# A nanobody on the acidic loops of a universal stress protein

An arginine on a loop of this universal stress protein stood out in a site otherwise rich in aspartates, glutamates and exposed backbone. The starting binder, a 117-residue nanobody, met it with an aspartate from CDR1. Every structure and binding verdict here came from computation, with nothing measured.

Target: MYTILAPLDNDVDRATNQREFISELPSDPADVRIVLTHILEAAEREAPESMQRPDRVQTVKDVKADLEAEGYDVDVVEASTPPAEGILDLTNEVDSDLVVMGGRKRSPAGKALFGSVTQSVILDSEVPVVVAGDESRE

Starting nanobody: QVQLAESGGGLVQPGGSLRLSCSASGGDFTDYTMGWYRQAPGKQRELVASIVSSSVGYTNYADSVKGRFTISRDNVEKRVYLEMNNLKPEDTAVYYCNANDTDDNYWGQGTQVTVSS

Structure prediction before any mutation:
Amino acid sequence: MYTILAPLDNDVDRATNQREFISELPSDPADVRIVLTHILEAAEREAPESMQRPDRVQTVKDVKADLEAEGYDVDVVEASTPPAEGILDLTNEVDSDLVVMGGRKRSPAGKALFGSVTQSVILDSEVPVVVAGDESRE
Amino acid sequence: QVQLAESGGGLVQPGGSLRLSCSASGGDFTDYTMGWYRQAPGKQRELVASIVSSSVGYTNYADSVKGRFTISRDNVEKRVYLEMNNLKPEDTAVYYCNANDTDDNYWGQGTQVTVSS
């Protein structure tokens, strides 16, 4: 069983890019387990903990539903804060083989356009990290 | 670096309406979740409404304002709005525009809304 961790923020376009990357892998969905989590935005981290759960997040709900409809086994798991450390800890906790992050879709010149959470995950991850962009739709 | 400027606050009678506007400059406006927060005297700042950065534009509202307030954004003009209808005295607060993502958190200076007879 191959396990993919896909942390999602609130941006629907980035979340769609992550889902499409997973959907386009040359693999049988029955051989892949997907773990989704939410990357809390700065203002969300100031809210009460009950409002921070990933199963309440619209992008997480939509991606989960779409991937399950394609035959993937999908779990939603909460990551600790701060977000980069939480993602790295979760990668180990679920024995992830791959982390799929969302990227900005506006840079066809090959320039990596991603924030500090993604940069930290790339630098410190012990497993491969993909940054999914719009160009994966080609 | 994003700078936010609110306008449209004022004094209104209960049951009245106001439209708040927030203009953004600097940065890439479309990268941020935009929101309106409010803070009444002696209370913590609380979320009123938010609208995500994507083309789909999912919204979230505090329970106390659902059905009365509507958030929207104009990505071309780099503005976010809050239509406030059927205003109540408990809506009295300073209203702040917010732009945030996982790393950045920008606030305006606020605009006062007072609902009073």

Numbering runs sequentially along each chain, without an antibody scheme. That arginine was the target's Arg104. The binder's CDR2 lay along target residues Asn10 to Asp13, while CDR3 reached the stretch from Ile39 to Arg45 and also Ser116. Each round tested swaps on the incumbent, the best design up to that point.

## The CDR2 and CDR3 footholds

The S54G variant was predicted to outperform the starting design by a wide margin. The binder's Ser54 had rested against the target's Asp11 and Val12, whereas Gly54 made a backbone hydrogen bond to Asp11. Glycine's small size and flexibility probably let the loop settle into that position. The binder's Asp31 lost its salt bridge to target Arg104, but the swap was carried forward.

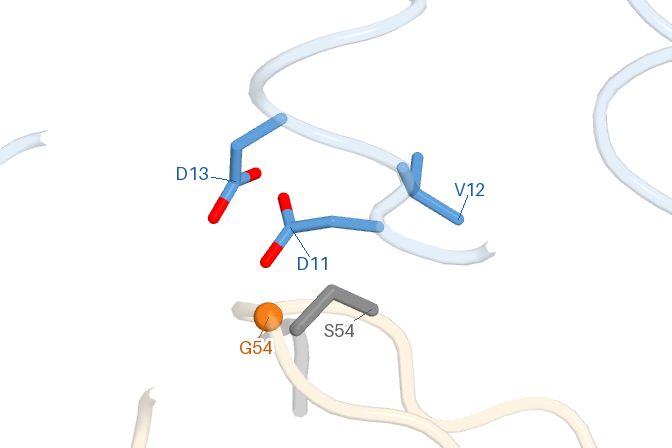
S54G beside target Asp11, Val12 and Asp13, with the old side chain gray, the new one orange and target residues blue. Only one of the repeated predictions is pictured each time, with dashes for its possible hydrogen bonds; the text counts only contacts that most of the models share.

With N100S/T102E installed, the nanobody was a superior binder in the prediction, and both swaps stayed. Ser100 kept the asparagine's contacts with the target's Ala42 and Ala43. Glu102 gave up the threonine's packing on target Ile39, but lay against Gly115 and Val117 and hydrogen-bonded to the backbone of Ser116 and Val117. Backbone amides at the start of a helix suit a carboxylate, which may have offset the like charge of nearby target Asp9. Neither swap was tested alone.

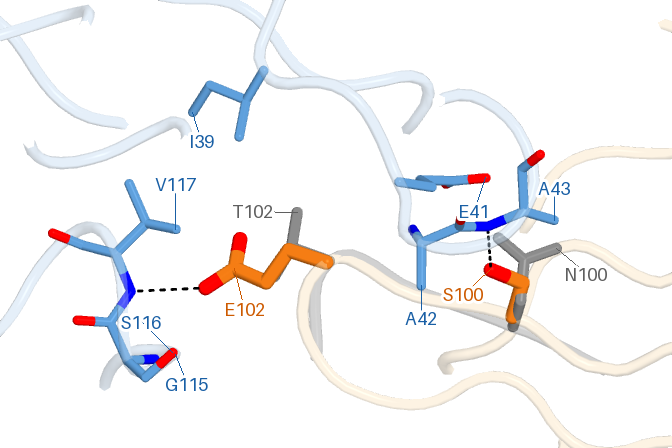
N100S/T102E with target Ala42, Ala43 and Gly115 to Val117.

V52I made for a much worse predicted binder. Ile52 still touched the target's Asn10 and now reached Val12, but the binder's Gly54 lost its bond to Asp11. The extra carbon may have pushed the loop out of place, and new salt bridges to the target's Glu46 and Lys111 did not compensate.

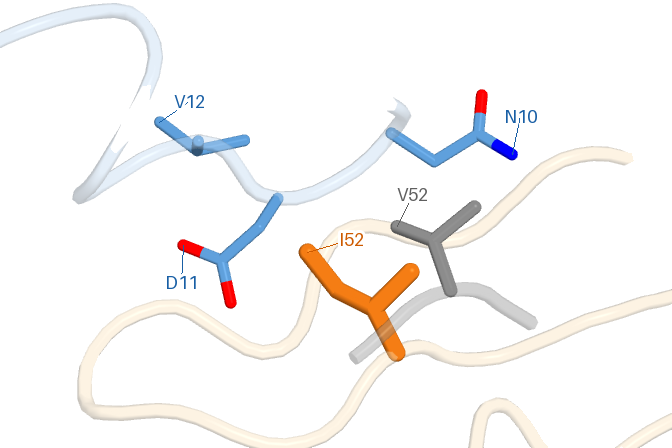
V52I near target Asn10, Asp11 and Val12.

The V52T variant's computed binding surpassed the incumbent's, so it took over. Threonine sat against the target's Asn10 as valine had, offering a similar shape with a more polar surface. Elsewhere, binder Val56 left target Val12, and binder Asp101 gained a salt bridge to Arg104. That bridge may explain the gain better than anything at position 52 itself.

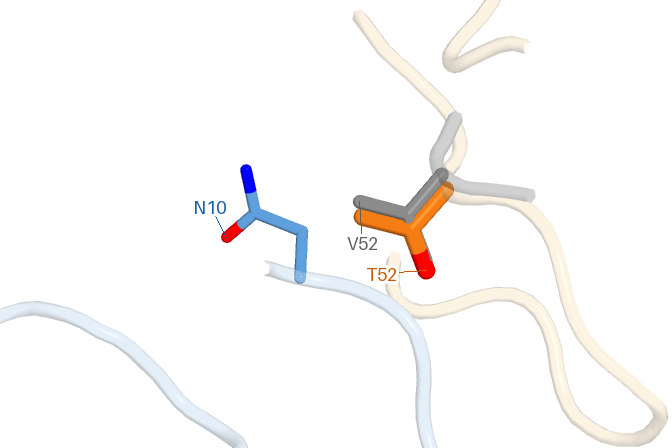
V52T against target Asn10.

## Around the target's Arg104

With D28N/D101Q installed, the nanobody was expected to be an inferior binder. Its position 28 only grazed the target before and after. Gln101 kept the backbone-to-backbone hydrogen bond with target Ala42 but, being neutral, could not keep the salt bridge to Arg104. The binder's Asp103 also let go of the target's Ser116 backbone. The lost charge was the likelier cause, though the pairing left that unproven.

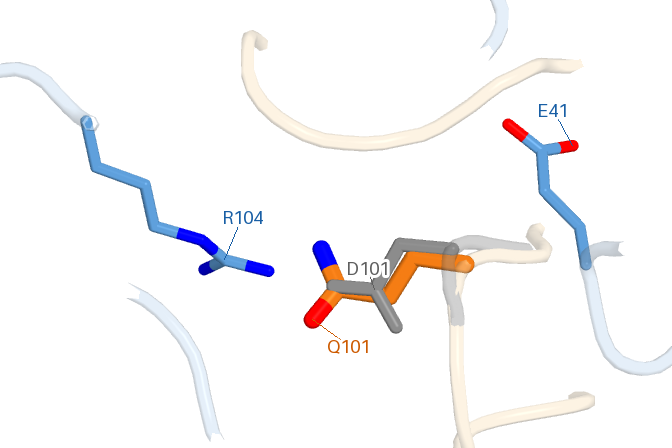
D101Q with target Glu41 and Arg104.

D31E/T52Y gave a far worse binder in the model. The longer Glu31 formed a salt bridge with target Arg104, which Asp31 had been merely brushing. Tyr52 stayed on the target's Asn10, but binder Gly54 again lost its bond to Asp11. Crowding by the ring would fit the isoleucine result, although Glu31 could not be cleared of blame.

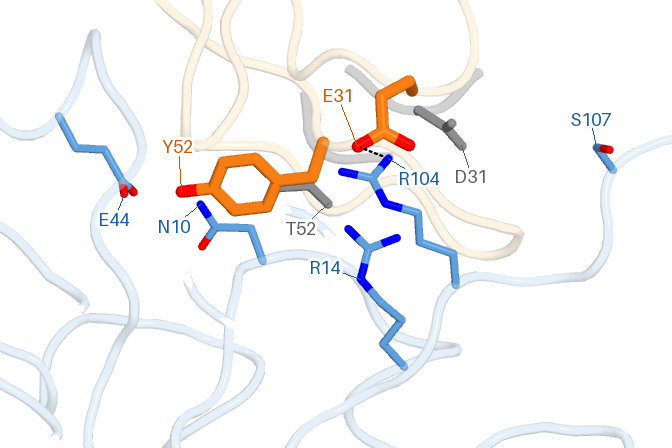
D31E/T52Y with target Asn10, Arg104 and Ser107.

The D101E/D103K variant was predicted to underperform the incumbent. Glu101 retained both its charge and its backbone bond to target Ala42, yet lost the bridge to Arg104, suggesting that side-chain length mattered too. Lys103 hardly touched the target, where Asp103 had hydrogen-bonded to both the side chain and backbone of Ser116. Either loss could have been responsible.

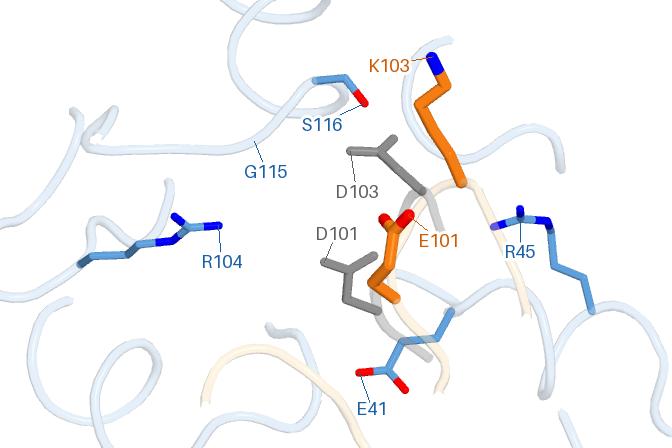
D101E/D103K near target Arg45, Arg104 and Ser116.

## CDR2 and the target's Asp11, Val12 and Asp62

With S53Y installed, the nanobody was a markedly inferior binder by prediction. Ser53 had hydrogen-bonded to the target's Asp11. Tyr53 instead leaned on Asp11 and Arg14 and bonded to the arginine, while binder Gly54 lost its hold on Asp11. New salt bridges from CDR3 to target Lys111 did not rescue it. The ring seemed too large for such a close approach.

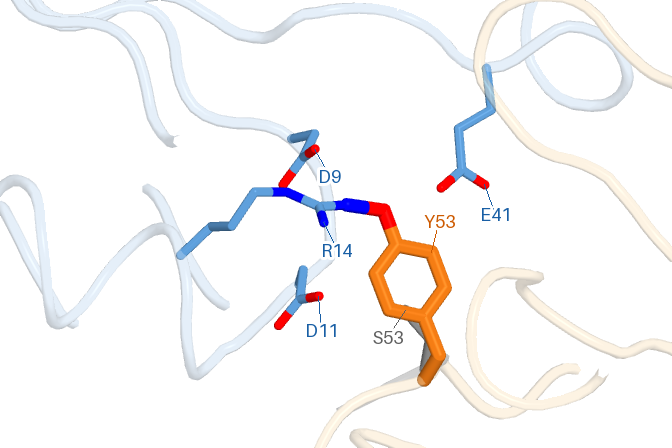
S53Y beside target Asp11 and Arg14.

G54N made for a much weaker modelled binder. Asn54 rested on the target's Val12 and lacked glycine's backbone bond to Asp11. Its neighbours suffered too: binder Ser53 lost its bond to Asp11, and Ser55 its backbone bond to target Asp13. With both serine and asparagine trailing glycine, this turn appeared to have little room for a side chain.

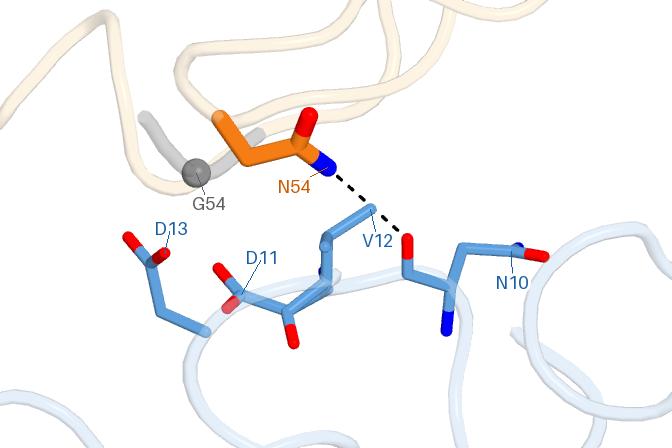
G54N along target Asn10 to Asp13.

The Y58F variant's predicted binding roughly paralleled that of the incumbent, which kept its tyrosine. Phe58 preserved the packing against the target's Val12, Gln58 and Thr59 and dropped only the hydrogen bond to Asp62. The hydroxyl therefore seemed to add little, perhaps because water could serve that aspartate about as well.

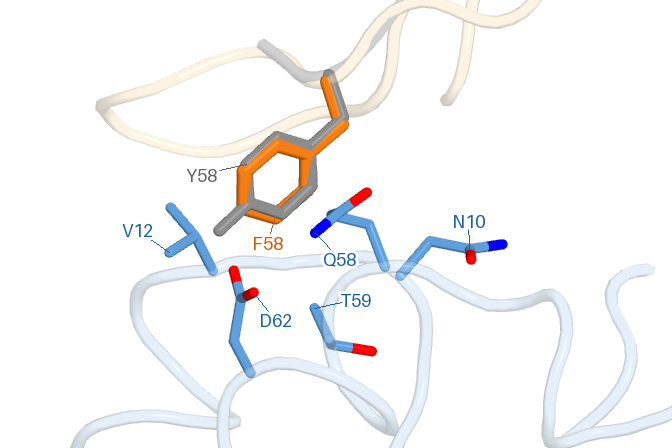
Y58F with target Val12, Gln58, Thr59 and Asp62.

With Y58W/D104T installed, the nanobody was computed to be a poorer binder. Trp58 kept contact only with target Gln58, losing Val12, Thr59 and Asp62, so the larger ring probably fitted badly. The binder's position 104 just skimmed target Ala42 either way. However, CDR3 also lost contacts with the target's Arg104, Gly115 and Ser116 backbone, so the cost could not be pinned on tryptophan alone.

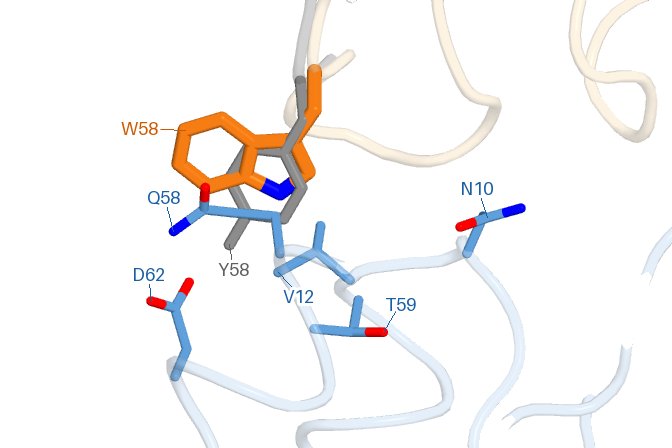
Y58W with target Val12, Gln58, Thr59 and Asp62.

## Along the target's Asn10–Asp13 and Glu41–Glu46 stretches

T33R/N98Y made for a far worse binder in the prediction. Arg33 replaced threonine's hydrogen bond to target Glu41 with salt bridges to Glu41 and Glu44, while binder position 98 remained barely in touch with Ala43. Meanwhile, CDR3 lost its packing from Ser100 onto target Ala43, its bridge to Arg104 and its bond to the Ser116 backbone. Either bulky newcomer may have displaced that loop, outweighing the well-matched charges.

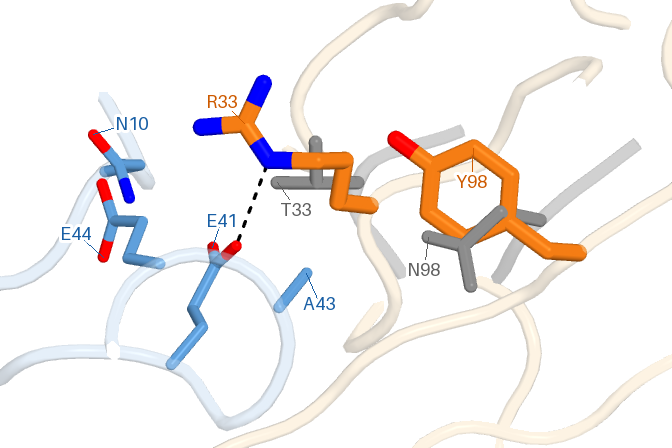
T33R/N98Y near target Glu41, Ala43 and Glu44.

The T52N variant's expected binding fell short of the incumbent's. Asn52 kept the packing on target Asn10 and added a hydrogen bond to its backbone, and the binder's Arg45 and Val56 also gained contacts. Those changes did not explain the decline. Across the variants at position 52, the compact branched shape of threonine or valine seemed to fit best.

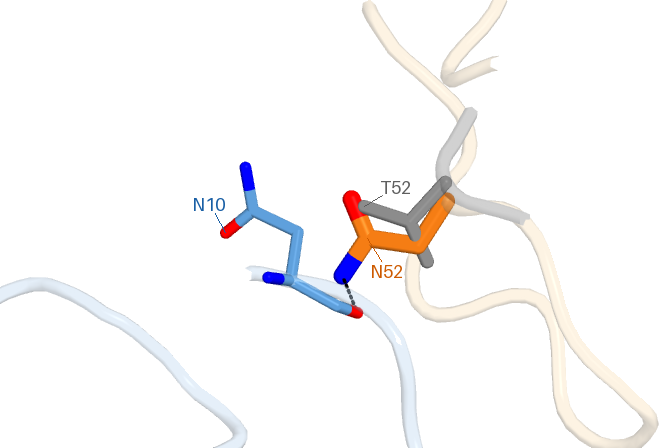
T52N against target Asn10.

With S55R installed, the nanobody was modelled as an inferior binder. Arg55 kept the backbone bond to target Asp13 and exchanged serine's side-chain hydrogen bond for a salt bridge, while binder Thr52 gained a bond to the Asn10 backbone. The contacts offered no clear reason for the drop, though immobilizing and desolvating an arginine can cost more than a surface bridge returns.

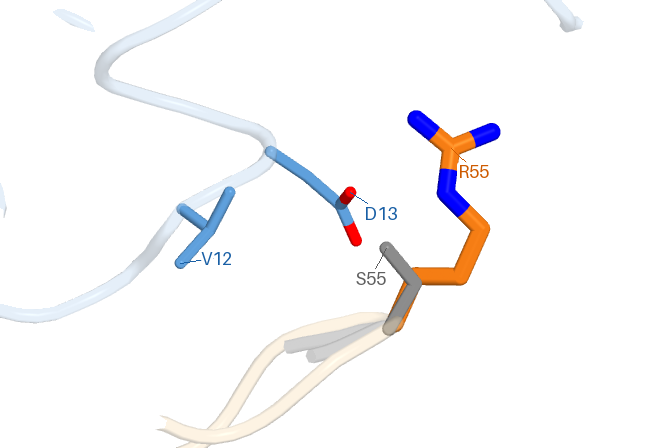
S55R beside target Val12 and Asp13.

D31S left the predicted binding essentially unchanged and was not adopted. The binder's Asp31 had been only on the fringe of the target's Arg104 and Ser107, and Ser31 made no lasting contact. With binder Asp101 now paired to that arginine, the CDR1 charge looked dispensable.

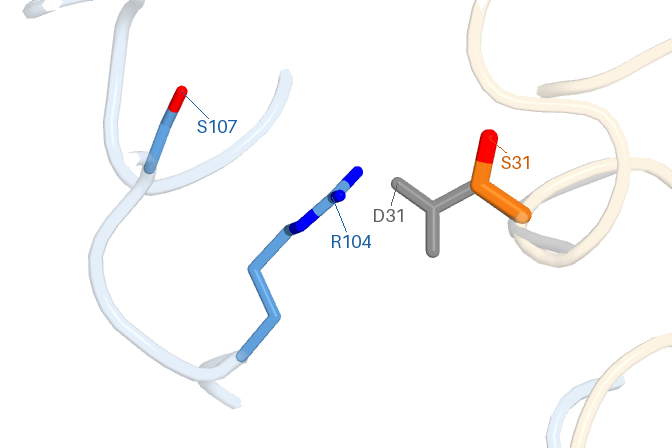
D31S near target Arg104 and Ser107.

The N105W variant was predicted to underperform the incumbent badly. The binder's Asn105 had lain against target Ala42 and Ala43 and hydrogen-bonded to Glu46, whereas Trp105 touched only Ala42. Binder Asp101 lost its bridge to Arg104, and Asp103 its bond to the Ser116 backbone. The indole probably shifted CDR3 as a whole.

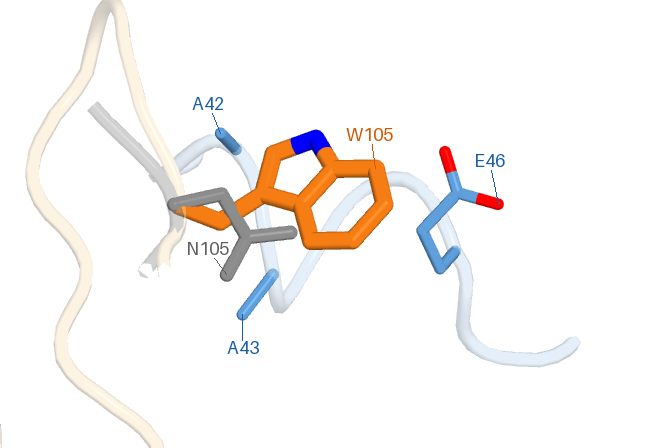
N105W with target Ala42, Ala43 and Glu46.

With S55N/E102V installed, the nanobody was expected to bind less well. Asn55 held the backbone bond to target Asp13 but lost the side-chain one. Val102 packed against the target's Ile39 and Val117 and escaped the like charge of Asp9, but could not hydrogen-bond to the Ser116 and Val117 backbone. Both swaps removed polar contacts, and their effects could not be separated.

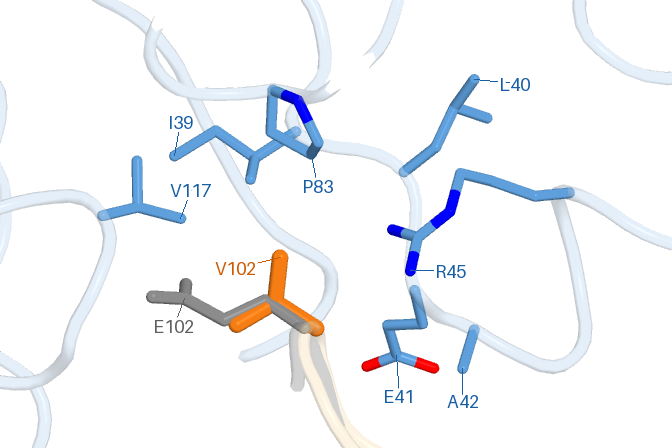
E102V among target Ile39, Arg45 and Val117.

## The interface as a whole

The best design carried V52T/S54G/N100S/T102E. It was predicted to bind far better than the starting nanobody, with a confidently modelled interface.

Final nanobody: QVQLAESGGGLVQPGGSLRLSCSASGGDFTDYTMGWYRQAPGKQRELVASITSGSVGYTNYADSVKGRFTISRDNVEKRVYLEMNNLKPEDTAVYYCNASDEDDNYWGQGTQVTVSS

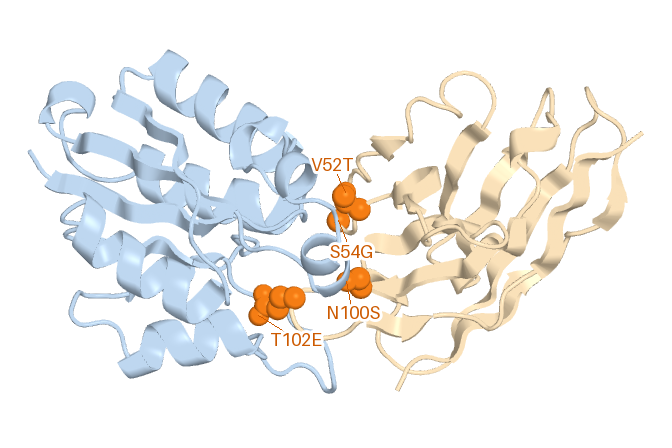
The final complex, with the target pale blue, the binder pale orange and side chains that differ from the start as orange spheres.

In CDR2, the predictions favor small residues held close to the target's Asn10 to Asp13: threonine at 52, serines at 53 and 55, and especially glycine at 54. Every variant that lost the Gly54 bond to Asp11 fared far worse. Position 58 seems to need a tyrosine or phenylalanine ring against target Val12, Gln58 and Thr59.

In CDR3, they favor an acidic run, with binder Asp101 facing the target's Arg104, and Glu102 and Asp103 bonding around Ser116 and Val117, though much of that evidence came from paired swaps. Compact polar residues, the binder's Thr33, Ser100 and Asn105, suit the target's stretch from Glu41 to Glu46, while position 31 can do without its charge.

The predictions argue against adding bulk to these loops, and against adding positive charge simply because the site is acidic. Extra salt bridges repeatedly appeared in designs expected to bind worse, so the priority is to preserve the close, backbone-rich hydrogen bonding of CDR2 and CDR3.